Designing an antibody Fv against DicC

The target is the DNA-binding transcriptional regulator DicC: MLKEDIAFIDDLGGTVSVAKACEITKGAVSQWRKNGIPKAQLKFLSLKFPIQYQQIYGDIELAEKSATESSGSPKPD

The starting Fv, numbered sequentially along each chain, is: VH: EVQLVQSGAEVKKPGSSVKVSCKASGGDLSYLKMSWVRQAPGQGLEWMGGIFLLRAKPNYAQKFQGRVTITADESTSTAYMELSSLRSEDTAVYYCARKGSVTDDDGGTYDSWGQGTLVTVSS VL: NFMLTQPHSVSESPGKTVTISCTRSSGSFDDYDVYWYQQRPGSAPTTVIYRNDNRASGVPDRFSGSIDSSSNSASLTISGLKTEDEADYYCQSYDVILGLYVFGGGTKLTVL

The predicted pose of the binder on its target:
């Protein structure tokens, strides 16, 4: 969800702050504002910043968790 | 450029409620976060809560939990703050402020503030 | 929750330099950014510094922000003081774990 990803990056202090949190380049995070946050990095940020994540993604994230848990298999995407 | 225009001053009695509006205009408003901040006479700034406009999802400072309700109407680009069970210490100027930016490098700041709404609570 | 502590007032002469401190009681400014706002009498606040050391648009370069990790404090420094700088200054930070924003108590700057 690109608008949600942009809002999340901004809520966490913008491209520079997210790059610091993820220990990556500012340029990589700037690409996320155009292409979305990669799934692995989004999961990392959701664990580090759960309140902001829930405010922005909560309904979407709950639906995905319910589907994964009811399948009963530990699978990556 | 985003501009925030708030509703006018209000005089209220103890025990009543007040609802202050904040209309945003200009710029891309689709992912804005709006905060409510108050300032009692001669005192500092106090964050009350905010709302993510796209999802209409509020969060509140613990001090105001249960008394404050923050809502939004995306179709009119307007946020609202309602404070109930008013007391004399709720006399303050109430500000709305926008958090966020559409630019890649400047997000996460309050870059627009409303003009303030004076709420006076007196018997 | 955490608190941000600022001096109540500071004063200095025109042309000189003043530093306003902001100390965080828990959590680190290495992990949580600081923002600085200016409020002139009778006016709404305006942003001066965002994300520790970035000047907001239109803010003169004599305003600067910094972090001192060893003291867990932030500073707003104003050089070449002008009488128009006389205002209240607030630091602000957030607890991203709790999703809460906190302002310092404010510092009244007097330019004598």
């Amino acid at each position: 969800m690109l608008k949600e990803d942009i809002a999340f990056i901004d809520d966490l202090g913008g491209t520079v702050s997210v790059a610091k949190a993820c220990e990556i380049t500012k340029g990589a995070v700037s690409q996320w504002r155009k292409n979305g946050i990669p799934k692995a990095q989004l999961k990392f940020l959701s664990l580090k910043f759960p309140i902001q994540y829930q405010q922005i993604y909560g309904d979407i994230e709950l639906a995905e968790k319910s589907a994964t848990e009811s399948s009963g298999s530990p699978k990556p995407d | 450029e985003v501009q925030l225009v708030q509703s006018g001053a209000e005089v209220k009695k103890p025990g009543s409620s007040v609802k202050v509006s904040c209309k945003a205009s200009g710029g891309d408003l689709s992912y804005l976060k709006m905060s409510w901040v108050r300032q009692a006479p001669g005192q500092g700034l106090e964050w009350m809560g905010g709302i993510f406009l796209l999802r209409a999802k509020p969060n509140y400072a613990q001090k105001f939990q249960g008394r404050v309700t923050i809502t939004a109407d995306e179709s009119t680009s307007t946020a609202y703050m309602e404070l109930s069970s008013l007391r004399s210490e709720d006399t303050a100027v109430y500000y709305c402020a926008r958090k966020g930016s559409v630019t890649d490098d400047d997000g996460g700041t309050y870059d627009s503030w409303g003009q303030g709404t004076l709420v006076t609570v007196s018997s | 929750n955490f608190m941000l502590t600022q001096p109540h007032s500071v004063s200095e002469s025109p042309g000189k330099t003043v530093t306003i401190s902001c100390t965080r009681s828990s959590g680190s400014f290495d992990d949580y950014d600081v923002y600085w706002y200016q409020q002139r009498p009778g006016s709404a606040p305006t942003t001066v510094i965002y994300r520790n050391d970035n000047r907001a648009s239109g803010v003169p370069d004599r305003f600067s922000g910094s972090i001192d990790s060893s003291s867990n404090s932030a500073s707003l420094t104003i050089s070449g003081l002008k009488t128009e700088d006389e205002a209240d200054y607030y630091c602000q930070s957030y607890d991203v774990i709790l999703g809460l924003y906190v302002f310092g108590g404010g510092t009244k700057l007097t330019v004598l």

Every structure and outcome here is computed rather than measured, with each effect judged at the interface of a predicted complex.

What happens with glutamate in place of heavy-chain Lys33, in CDR-H1, and histidine in place of light-chain Leu98, in CDR-L3?

Result: The predicted effect is negative, and the starting design remains the incumbent, the best so far. Lys33 forms a salt bridge with target Asp11, while Leu98 only grazes target Ile51. Glutamate would plausibly turn attraction into repulsion, but the edited antibody cannot be placed reliably, so its contacts are unknown.

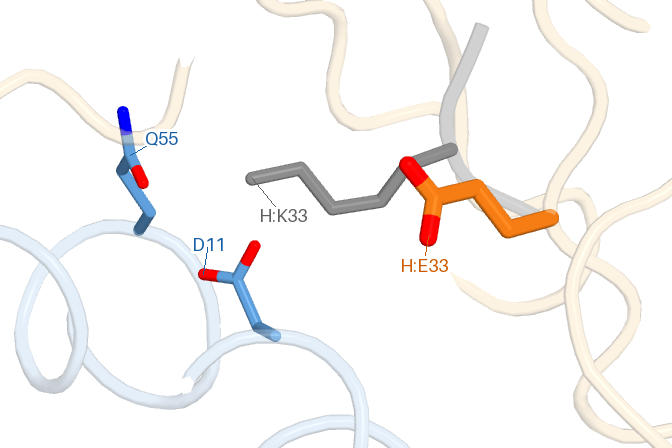
Glutamate in place of heavy-chain Lys33, with the old side chain gray, the new one orange, and target Asp11 and Gln55 blue. Here and below, any dashes link polar atoms that lie close in one sampled model; the discussion ignores those that don't recur across predictions.

How does the heavy chain take phenylalanine in place of Ile51, in CDR-H2, and serine in place of Gly107, in CDR-H3?

Result: The pair is predicted to diminish binding sharply. Heavy-chain Ile51 merely brushes target Gln55, and Gly107 has no consistent partner. With no trustworthy model of the new complex, the contacts leave the loss unexplained.

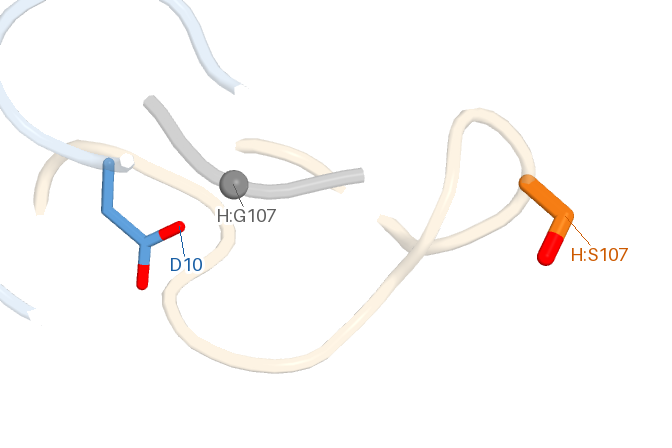
Serine in place of heavy-chain Gly107, overlaid on the earlier design's pose, with target Asp10.

What about methionine in place of heavy-chain Gly108, in CDR-H3, with isoleucine in place of light-chain Leu100, in CDR-L3?

Result: This design is predicted to boost binding and becomes the incumbent. Where glycine made no lasting contact, Met108 rests against target Asp10, and their backbones share a hydrogen bond. Elsewhere, light-chain Asp31 gains a salt bridge with target Lys20. Neither residue at light-chain position 100 engages the target, so methionine seems the likelier contributor, though it is not tested alone.

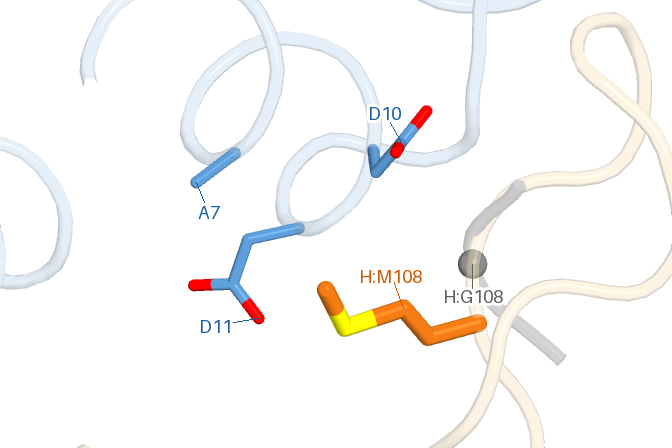
Methionine in place of heavy-chain Gly108, with target Ala7, Asp10 and Asp11.

Suppose the heavy chain has histidine in place of Lys33 and, in CDR-H3, tyrosine in place of Asp105. What follows?

Result: The predicted effect is strongly negative. In the incumbent, Lys33 pairs with target Asp11, while Asp105 hydrogen-bonds to target Thr15, lies against Val16 and forms a salt bridge with Lys26. Neither replacement holds a contact. Removing complementary charges from both loops probably accounts for much of the cost.

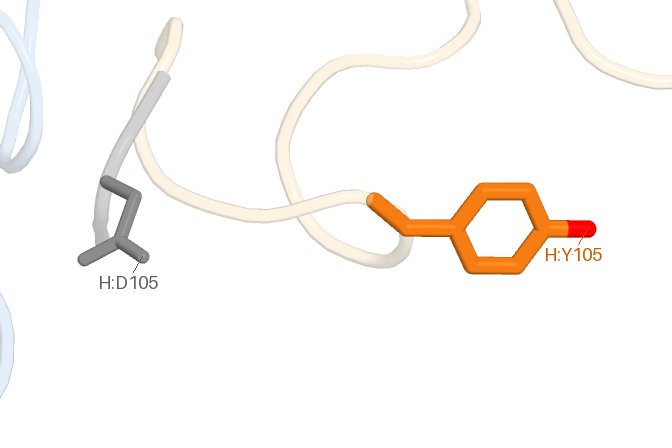
Tyrosine in place of heavy-chain Asp105, with the old binder overlaid on the new pose and no target residue near enough to draw.

What comes of leucine in place of heavy-chain Ala56, in CDR-H2, and alanine in place of heavy-chain Asp106, in CDR-H3?

Result: These edits are predicted to diminish binding. Ala56 lightly touches target Asp59, and Asp106 skims target Gly13 and Gly14. Those touches vanish, and heavy-chain Tyr31 and Lys57 lose their packing against target Ala7 and Gln54, respectively. The edited positions may help to seat other residues.

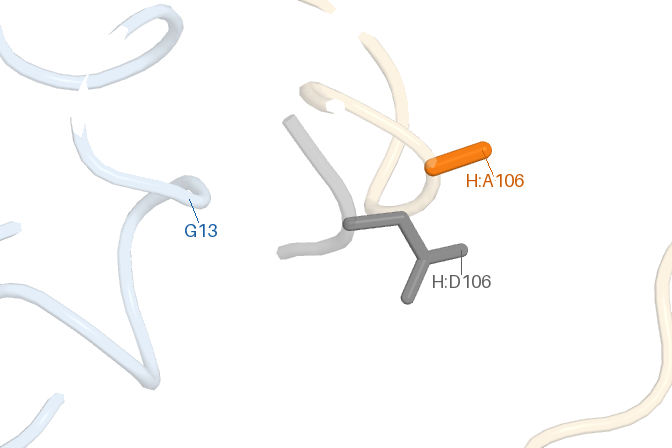
Alanine in place of heavy-chain Asp106, with target Gly13.

Within CDR-H2, what is the effect of glutamine in place of heavy-chain Arg55 and alanine in place of Pro58?

Result: The predicted effect is negative. Arg55 makes a salt bridge with target Glu4 and a hydrogen bond to the backbone of target Ile56. Glutamine still leans on Ile56, but loses that bond and offers Glu4 only a neutral hydrogen bond. Ala58, like proline, hardly reaches target Gln55, which points to the loss of arginine as the likelier cause.

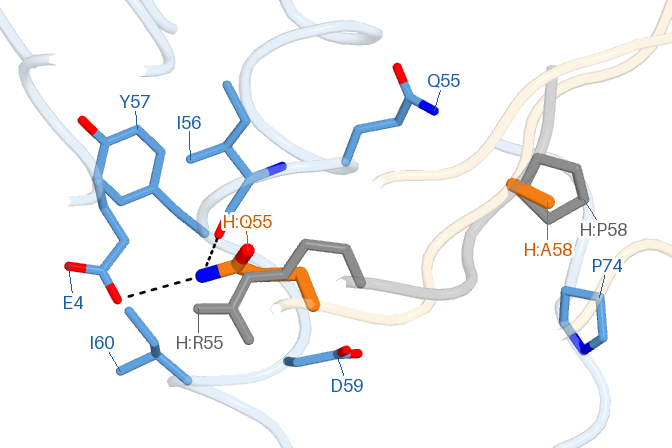
Glutamine and alanine in place of heavy-chain Arg55 and Pro58, with target Glu4, Gln55 and Ile56 among the residues shown.

And in CDR-H3, histidine in place of heavy-chain Asp106 with serine in place of Gly107?

Result: The combination is predicted to diminish binding. Both original residues sit lightly against the target loop at Gly13 and Gly14, and neither replacement keeps a stable contact. Serine at 107 has now appeared in two losing designs, suggesting that glycine's small size or flexibility matters, although another edit accompanies it each time.

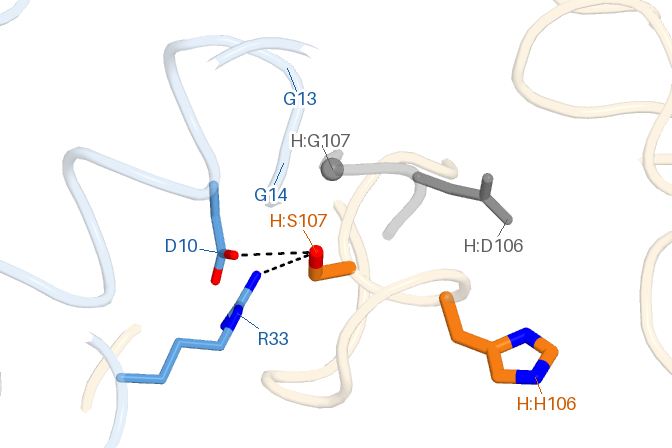
Histidine and serine in place of heavy-chain Asp106 and Gly107, with target Asp10, Gly13, Gly14 and Arg33.

How does a design fare with arginine in place of heavy-chain Tyr31, in CDR-H1, and aspartate in place of heavy-chain Ser101, in CDR-H3?

Result: Its predicted effect is negative. Tyr31 covers Lys3, Glu4 and Ala7 on a target helix and hydrogen-bonds to Glu4. Arginine instead meets target Ile6 and forms a salt bridge with Asp10, but comes close to the positive target Arg33. Asp101 loses serine's hydrogen bond to target Asp10, which may repel it. A new salt bridge need not make up for what changes around it.

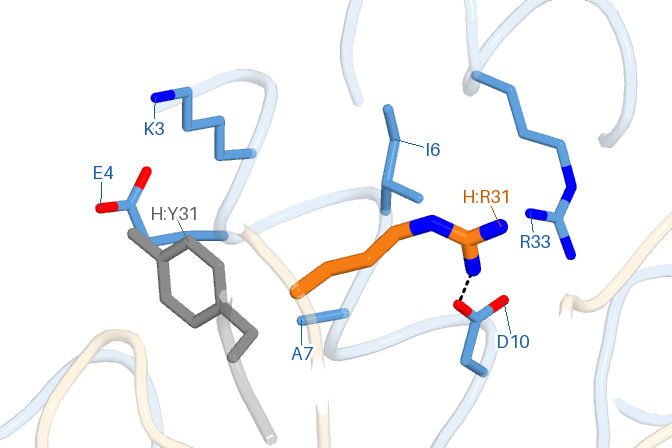
Arginine in place of heavy-chain Tyr31, with target Lys3, Glu4, Ile6, Ala7, Asp10 and Arg33.

What if the heavy chain carries valine in place of Ile51, aspartate in place of Ser101 and glycine in place of Asp105?

Result: Together they are predicted to diminish binding. Valine gives up a faint contact with target Gln55, and Asp101 again lacks the hydrogen bond to target Asp10. Glycine only brushes target Thr15, with no side chain to pair with target Lys26. The losses in CDR-H3 look the most consequential.

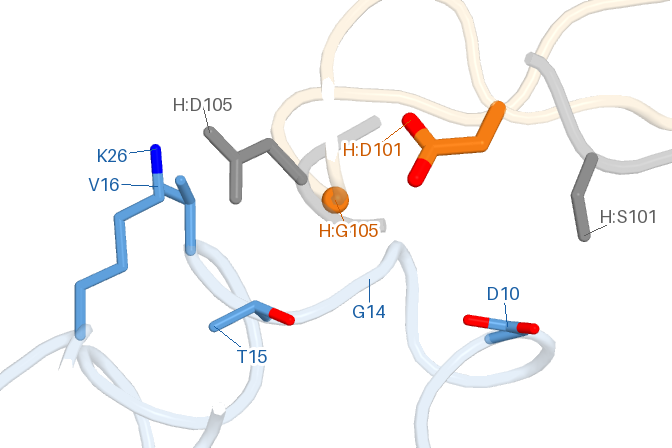
Aspartate and glycine in place of heavy-chain Ser101 and Asp105, with target Asp10, Thr15, Val16 and Lys26.

Take tyrosine in place of heavy-chain Asn59, in CDR-H2, plus isoleucine in place of light-chain Leu98 and serine in place of light-chain Gly99, in CDR-L3. Which way does it go?

Result: A large negative effect is predicted. The original residues gather around target Ile51, with Asn59 also resting on target Gln55 and Gly99 grazing Gln52. Tyrosine might crowd this helix, but no dependable binding arrangement emerges to show which edit is responsible.

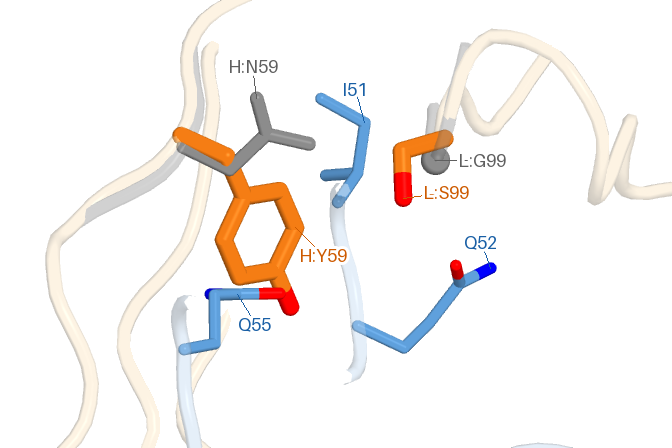
Tyrosine in place of heavy-chain Asn59 and serine in place of light-chain Gly99, overlaid on the earlier pose, with target Ile51, Gln52 and Gln55.

What do we get from glycine in place of heavy-chain Pro58, glutamate in place of light-chain Tyr32, in CDR-L1, and alanine in place of light-chain Gly99?

Result: The predicted effect is positive, and all three edits enter the incumbent. Glu32 lies against target Val16, where tyrosine had no regular contact. Ala99 turns a glancing approach to target Ile51 and Gln52 into packing, as though its methyl group fills a small gap. Gly58 stays at the margin. Credit cannot be divided, and the gain comes despite heavy-chain Ser101 losing its hydrogen bond to target Asp10.

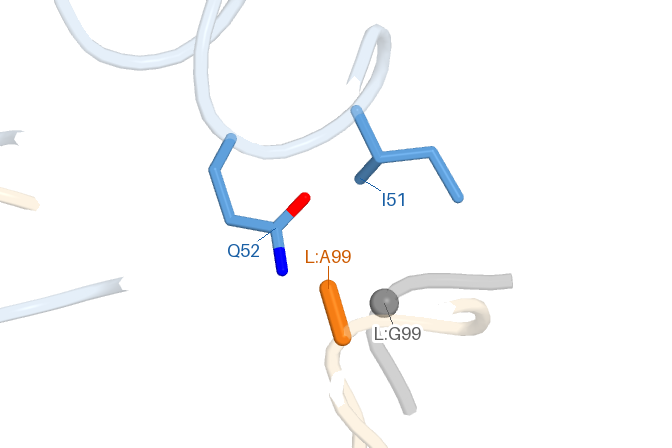
Alanine in place of light-chain Gly99, with target Ile51 and Gln52.

How about tryptophan in place of heavy-chain Tyr31 and lysine in place of heavy-chain Gly58?

Result: This design is predicted to diminish binding greatly. Tryptophan still covers target Lys3, Glu4 and Ala7, but drops tyrosine's hydrogen bond to Glu4. Lysine, like glycine, scarcely meets target Gln55. These modest changes do not explain so large a loss.

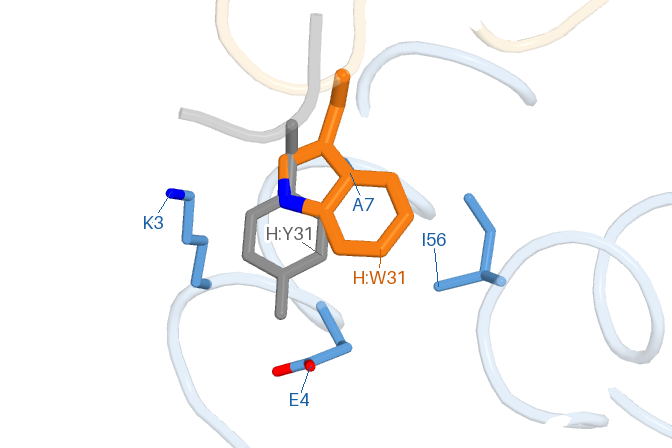
Tryptophan in place of heavy-chain Tyr31, with target Lys3, Glu4, Ala7 and Ile56.

What would you expect from isoleucine in place of heavy-chain Phe52, in CDR-H2, and serine in place of light-chain Glu32?

Result: Here the predicted effect is negative. Phe52 spans target Asp11, Gln55 and Ile56, whereas isoleucine reaches only Ile56. Serine lets go of target Val16, although light-chain Arg51 takes up contact there. A broad ring seems better suited to bridging these two helical stretches of the target.

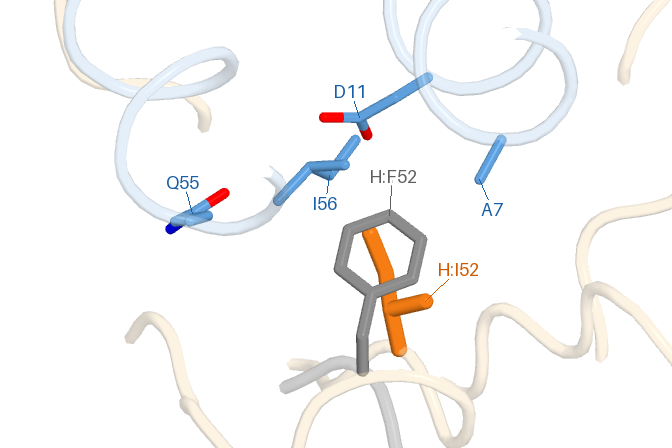
Isoleucine in place of heavy-chain Phe52, with target Ala7, Asp11, Gln55 and Ile56.

What happens when tryptophan in place of heavy-chain Tyr31 comes with alanine in place of heavy-chain Lys33?

Result: The pairing is predicted to diminish binding. Tryptophan again keeps the packing without the hydrogen bond, and alanine cannot form the salt bridge to target Asp11. The loss is milder than when tryptophan came with Lys58, hinting that the lysine contributed to that earlier drop.

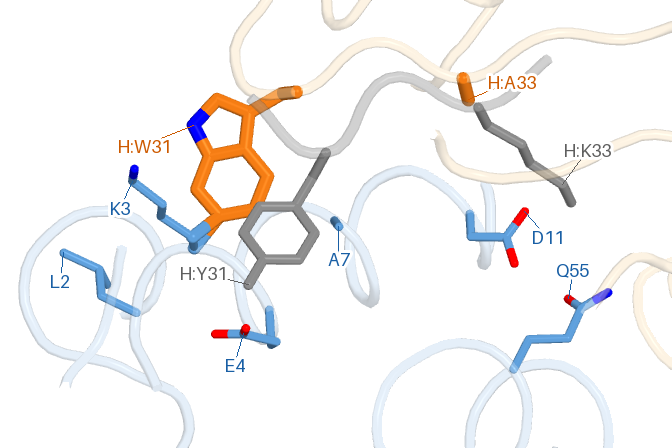
Tryptophan and alanine in place of heavy-chain Tyr31 and Lys33, with target Lys3, Glu4, Ala7 and Asp11.

Where does the heavy chain stand with proline in place of Leu32, in CDR-H1, and glutamine in place of Ser101?

Result: The edits are predicted to boost binding, and both join the incumbent. Ser101 by now only skims target Asp10, while the longer, uncharged glutamine settles against target Ala7. Neither leucine nor proline at 32 engages the target, so any benefit from proline is presumably indirect, perhaps through loop shape. Elsewhere, heavy-chain Lys57 and Asn59 regain packing against target Gln54 and Ile51, respectively.

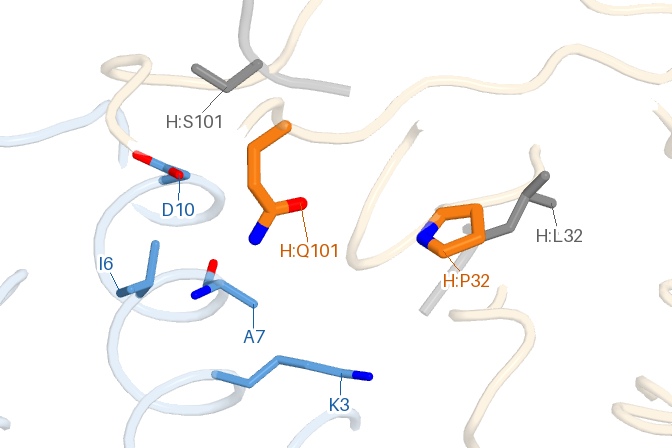
Proline and glutamine in place of heavy-chain Leu32 and Ser101, with the old binder overlaid on the new pose and target Lys3, Ile6, Ala7 and Asp10.

What of tyrosine in place of heavy-chain Phe52 and phenylalanine in place of heavy-chain Arg55?

Result: A negative effect is predicted. Tyr52 gains a hydrogen bond to target Asp11 but leaves Gln55. Phe55 lies against target Glu4, Ala7 and Ile56, yet its ring supplies neither arginine's salt bridge nor its hydrogen bond. Those polar losses may dominate, though the antibody also shifts on the target.

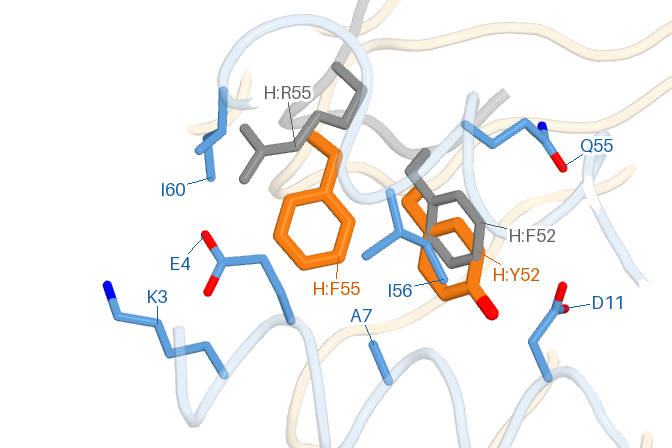
Tyrosine and phenylalanine in place of heavy-chain Phe52 and Arg55, with target Glu4, Ala7, Asp11, Gln55 and Ile56.

How does the complex respond to lysine in place of heavy-chain Met108 and tryptophan in place of light-chain Val96, in CDR-L3?

Result: The design is predicted to diminish binding substantially. Met108 nestles against target Asp10 and Asp11, and lysine holds neither, despite its complementary charge. Trp96 retains valine's packing against target Leu12 and Phe49 and its backbone hydrogen bond to Gln52. The antibody moves, however, so lost methionine packing and added bulk could both contribute.

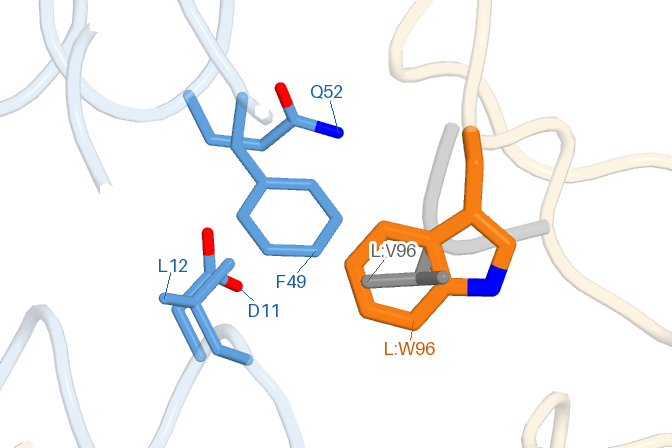
Tryptophan in place of light-chain Val96, with target Asp11, Leu12, Phe49 and Gln52.

Consider glutamate in place of heavy-chain Gln101 and valine in place of Thr109, both in CDR-H3, with asparagine in place of light-chain Leu98. What is the outcome?

Result: The predicted effect is negative, and the incumbent stands. Glu101 loses the contact with target Ala7, and heavy-chain Asp106 loses its packing against target Gly14 and its hydrogen bond to the Thr15 backbone. Position 109 stays unengaged, and position 98 still grazes target Ile51. As with aspartate earlier, an acid at 101 may be repelled by target Asp10.

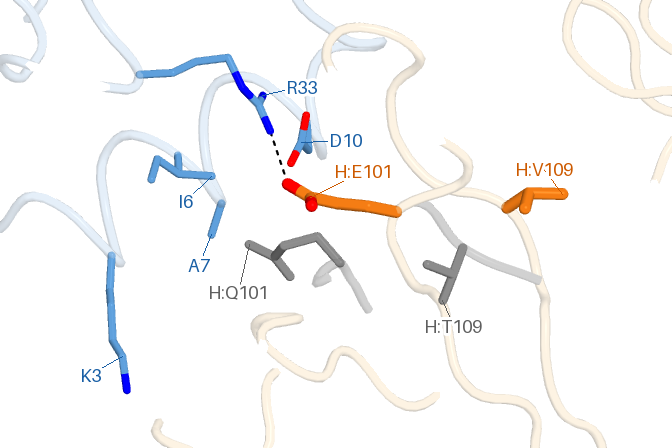
Glutamate and valine in place of heavy-chain Gln101 and Thr109, with target Lys3, Ile6, Ala7, Asp10 and Arg33.

The best design overall carries heavy-chain Pro32, Gly58, Gln101 and Met108 with light-chain Glu32, Ala99 and Ile100. Relative to the start, these edits are predicted to boost binding greatly, and the interface is modelled with moderate confidence.

Its sequence is: VH: EVQLVQSGAEVKKPGSSVKVSCKASGGDLSYPKMSWVRQAPGQGLEWMGGIFLLRAKGNYAQKFQGRVTITADESTSTAYMELSSLRSEDTAVYYCARKGQVTDDDGMTYDSWGQGTLVTVSS VL: NFMLTQPHSVSESPGKTVTISCTRSSGSFDDEDVYWYQQRPGSAPTTVIYRNDNRASGVPDRFSGSIDSSSNSASLTISGLKTEDEADYYCQSYDVILAIYVFGGGTKLTVL

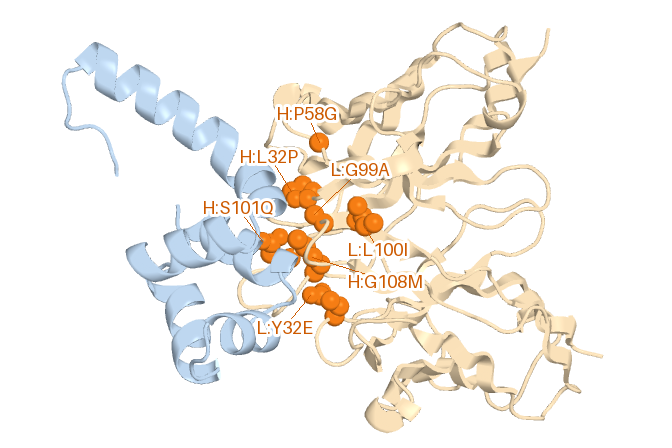
The whole final complex, with the target pale blue, the binder pale orange and side chains that differ from the start as orange spheres.

So what does DicC want from a binder? The predictions favor positive heavy-chain residues facing its acids, Lys33 for target Asp11 and Arg55 for target Glu4. Beside them they favor aromatic rings, with heavy-chain Tyr31 over target Lys3, Glu4 and Ala7, and Phe52 across target Asp11, Gln55 and Ile56. In CDR-H3 they favor uncharged side chains with reach, Gln101 and Met108, and keeping Asp105, Asp106 and Gly107. In the best model Asp106 bonds to target Thr15 and Arg33, despite lying near the like-charged Asp10. On the light chain, compact Val96 and Ala99 suit the patch formed by target Leu12, Phe49, Ile51 and Gln52, while light-chain Asp31 pairs with target Lys20.

The predictions argue against acids at heavy-chain positions 33 and 101, serine at heavy-chain 107, lysine at heavy-chain 58 or 108, tryptophan at heavy-chain 31 or light-chain 96, and trading salt bridges for bulk. Because the edits always came in groups, each preference at a single position remains an inference.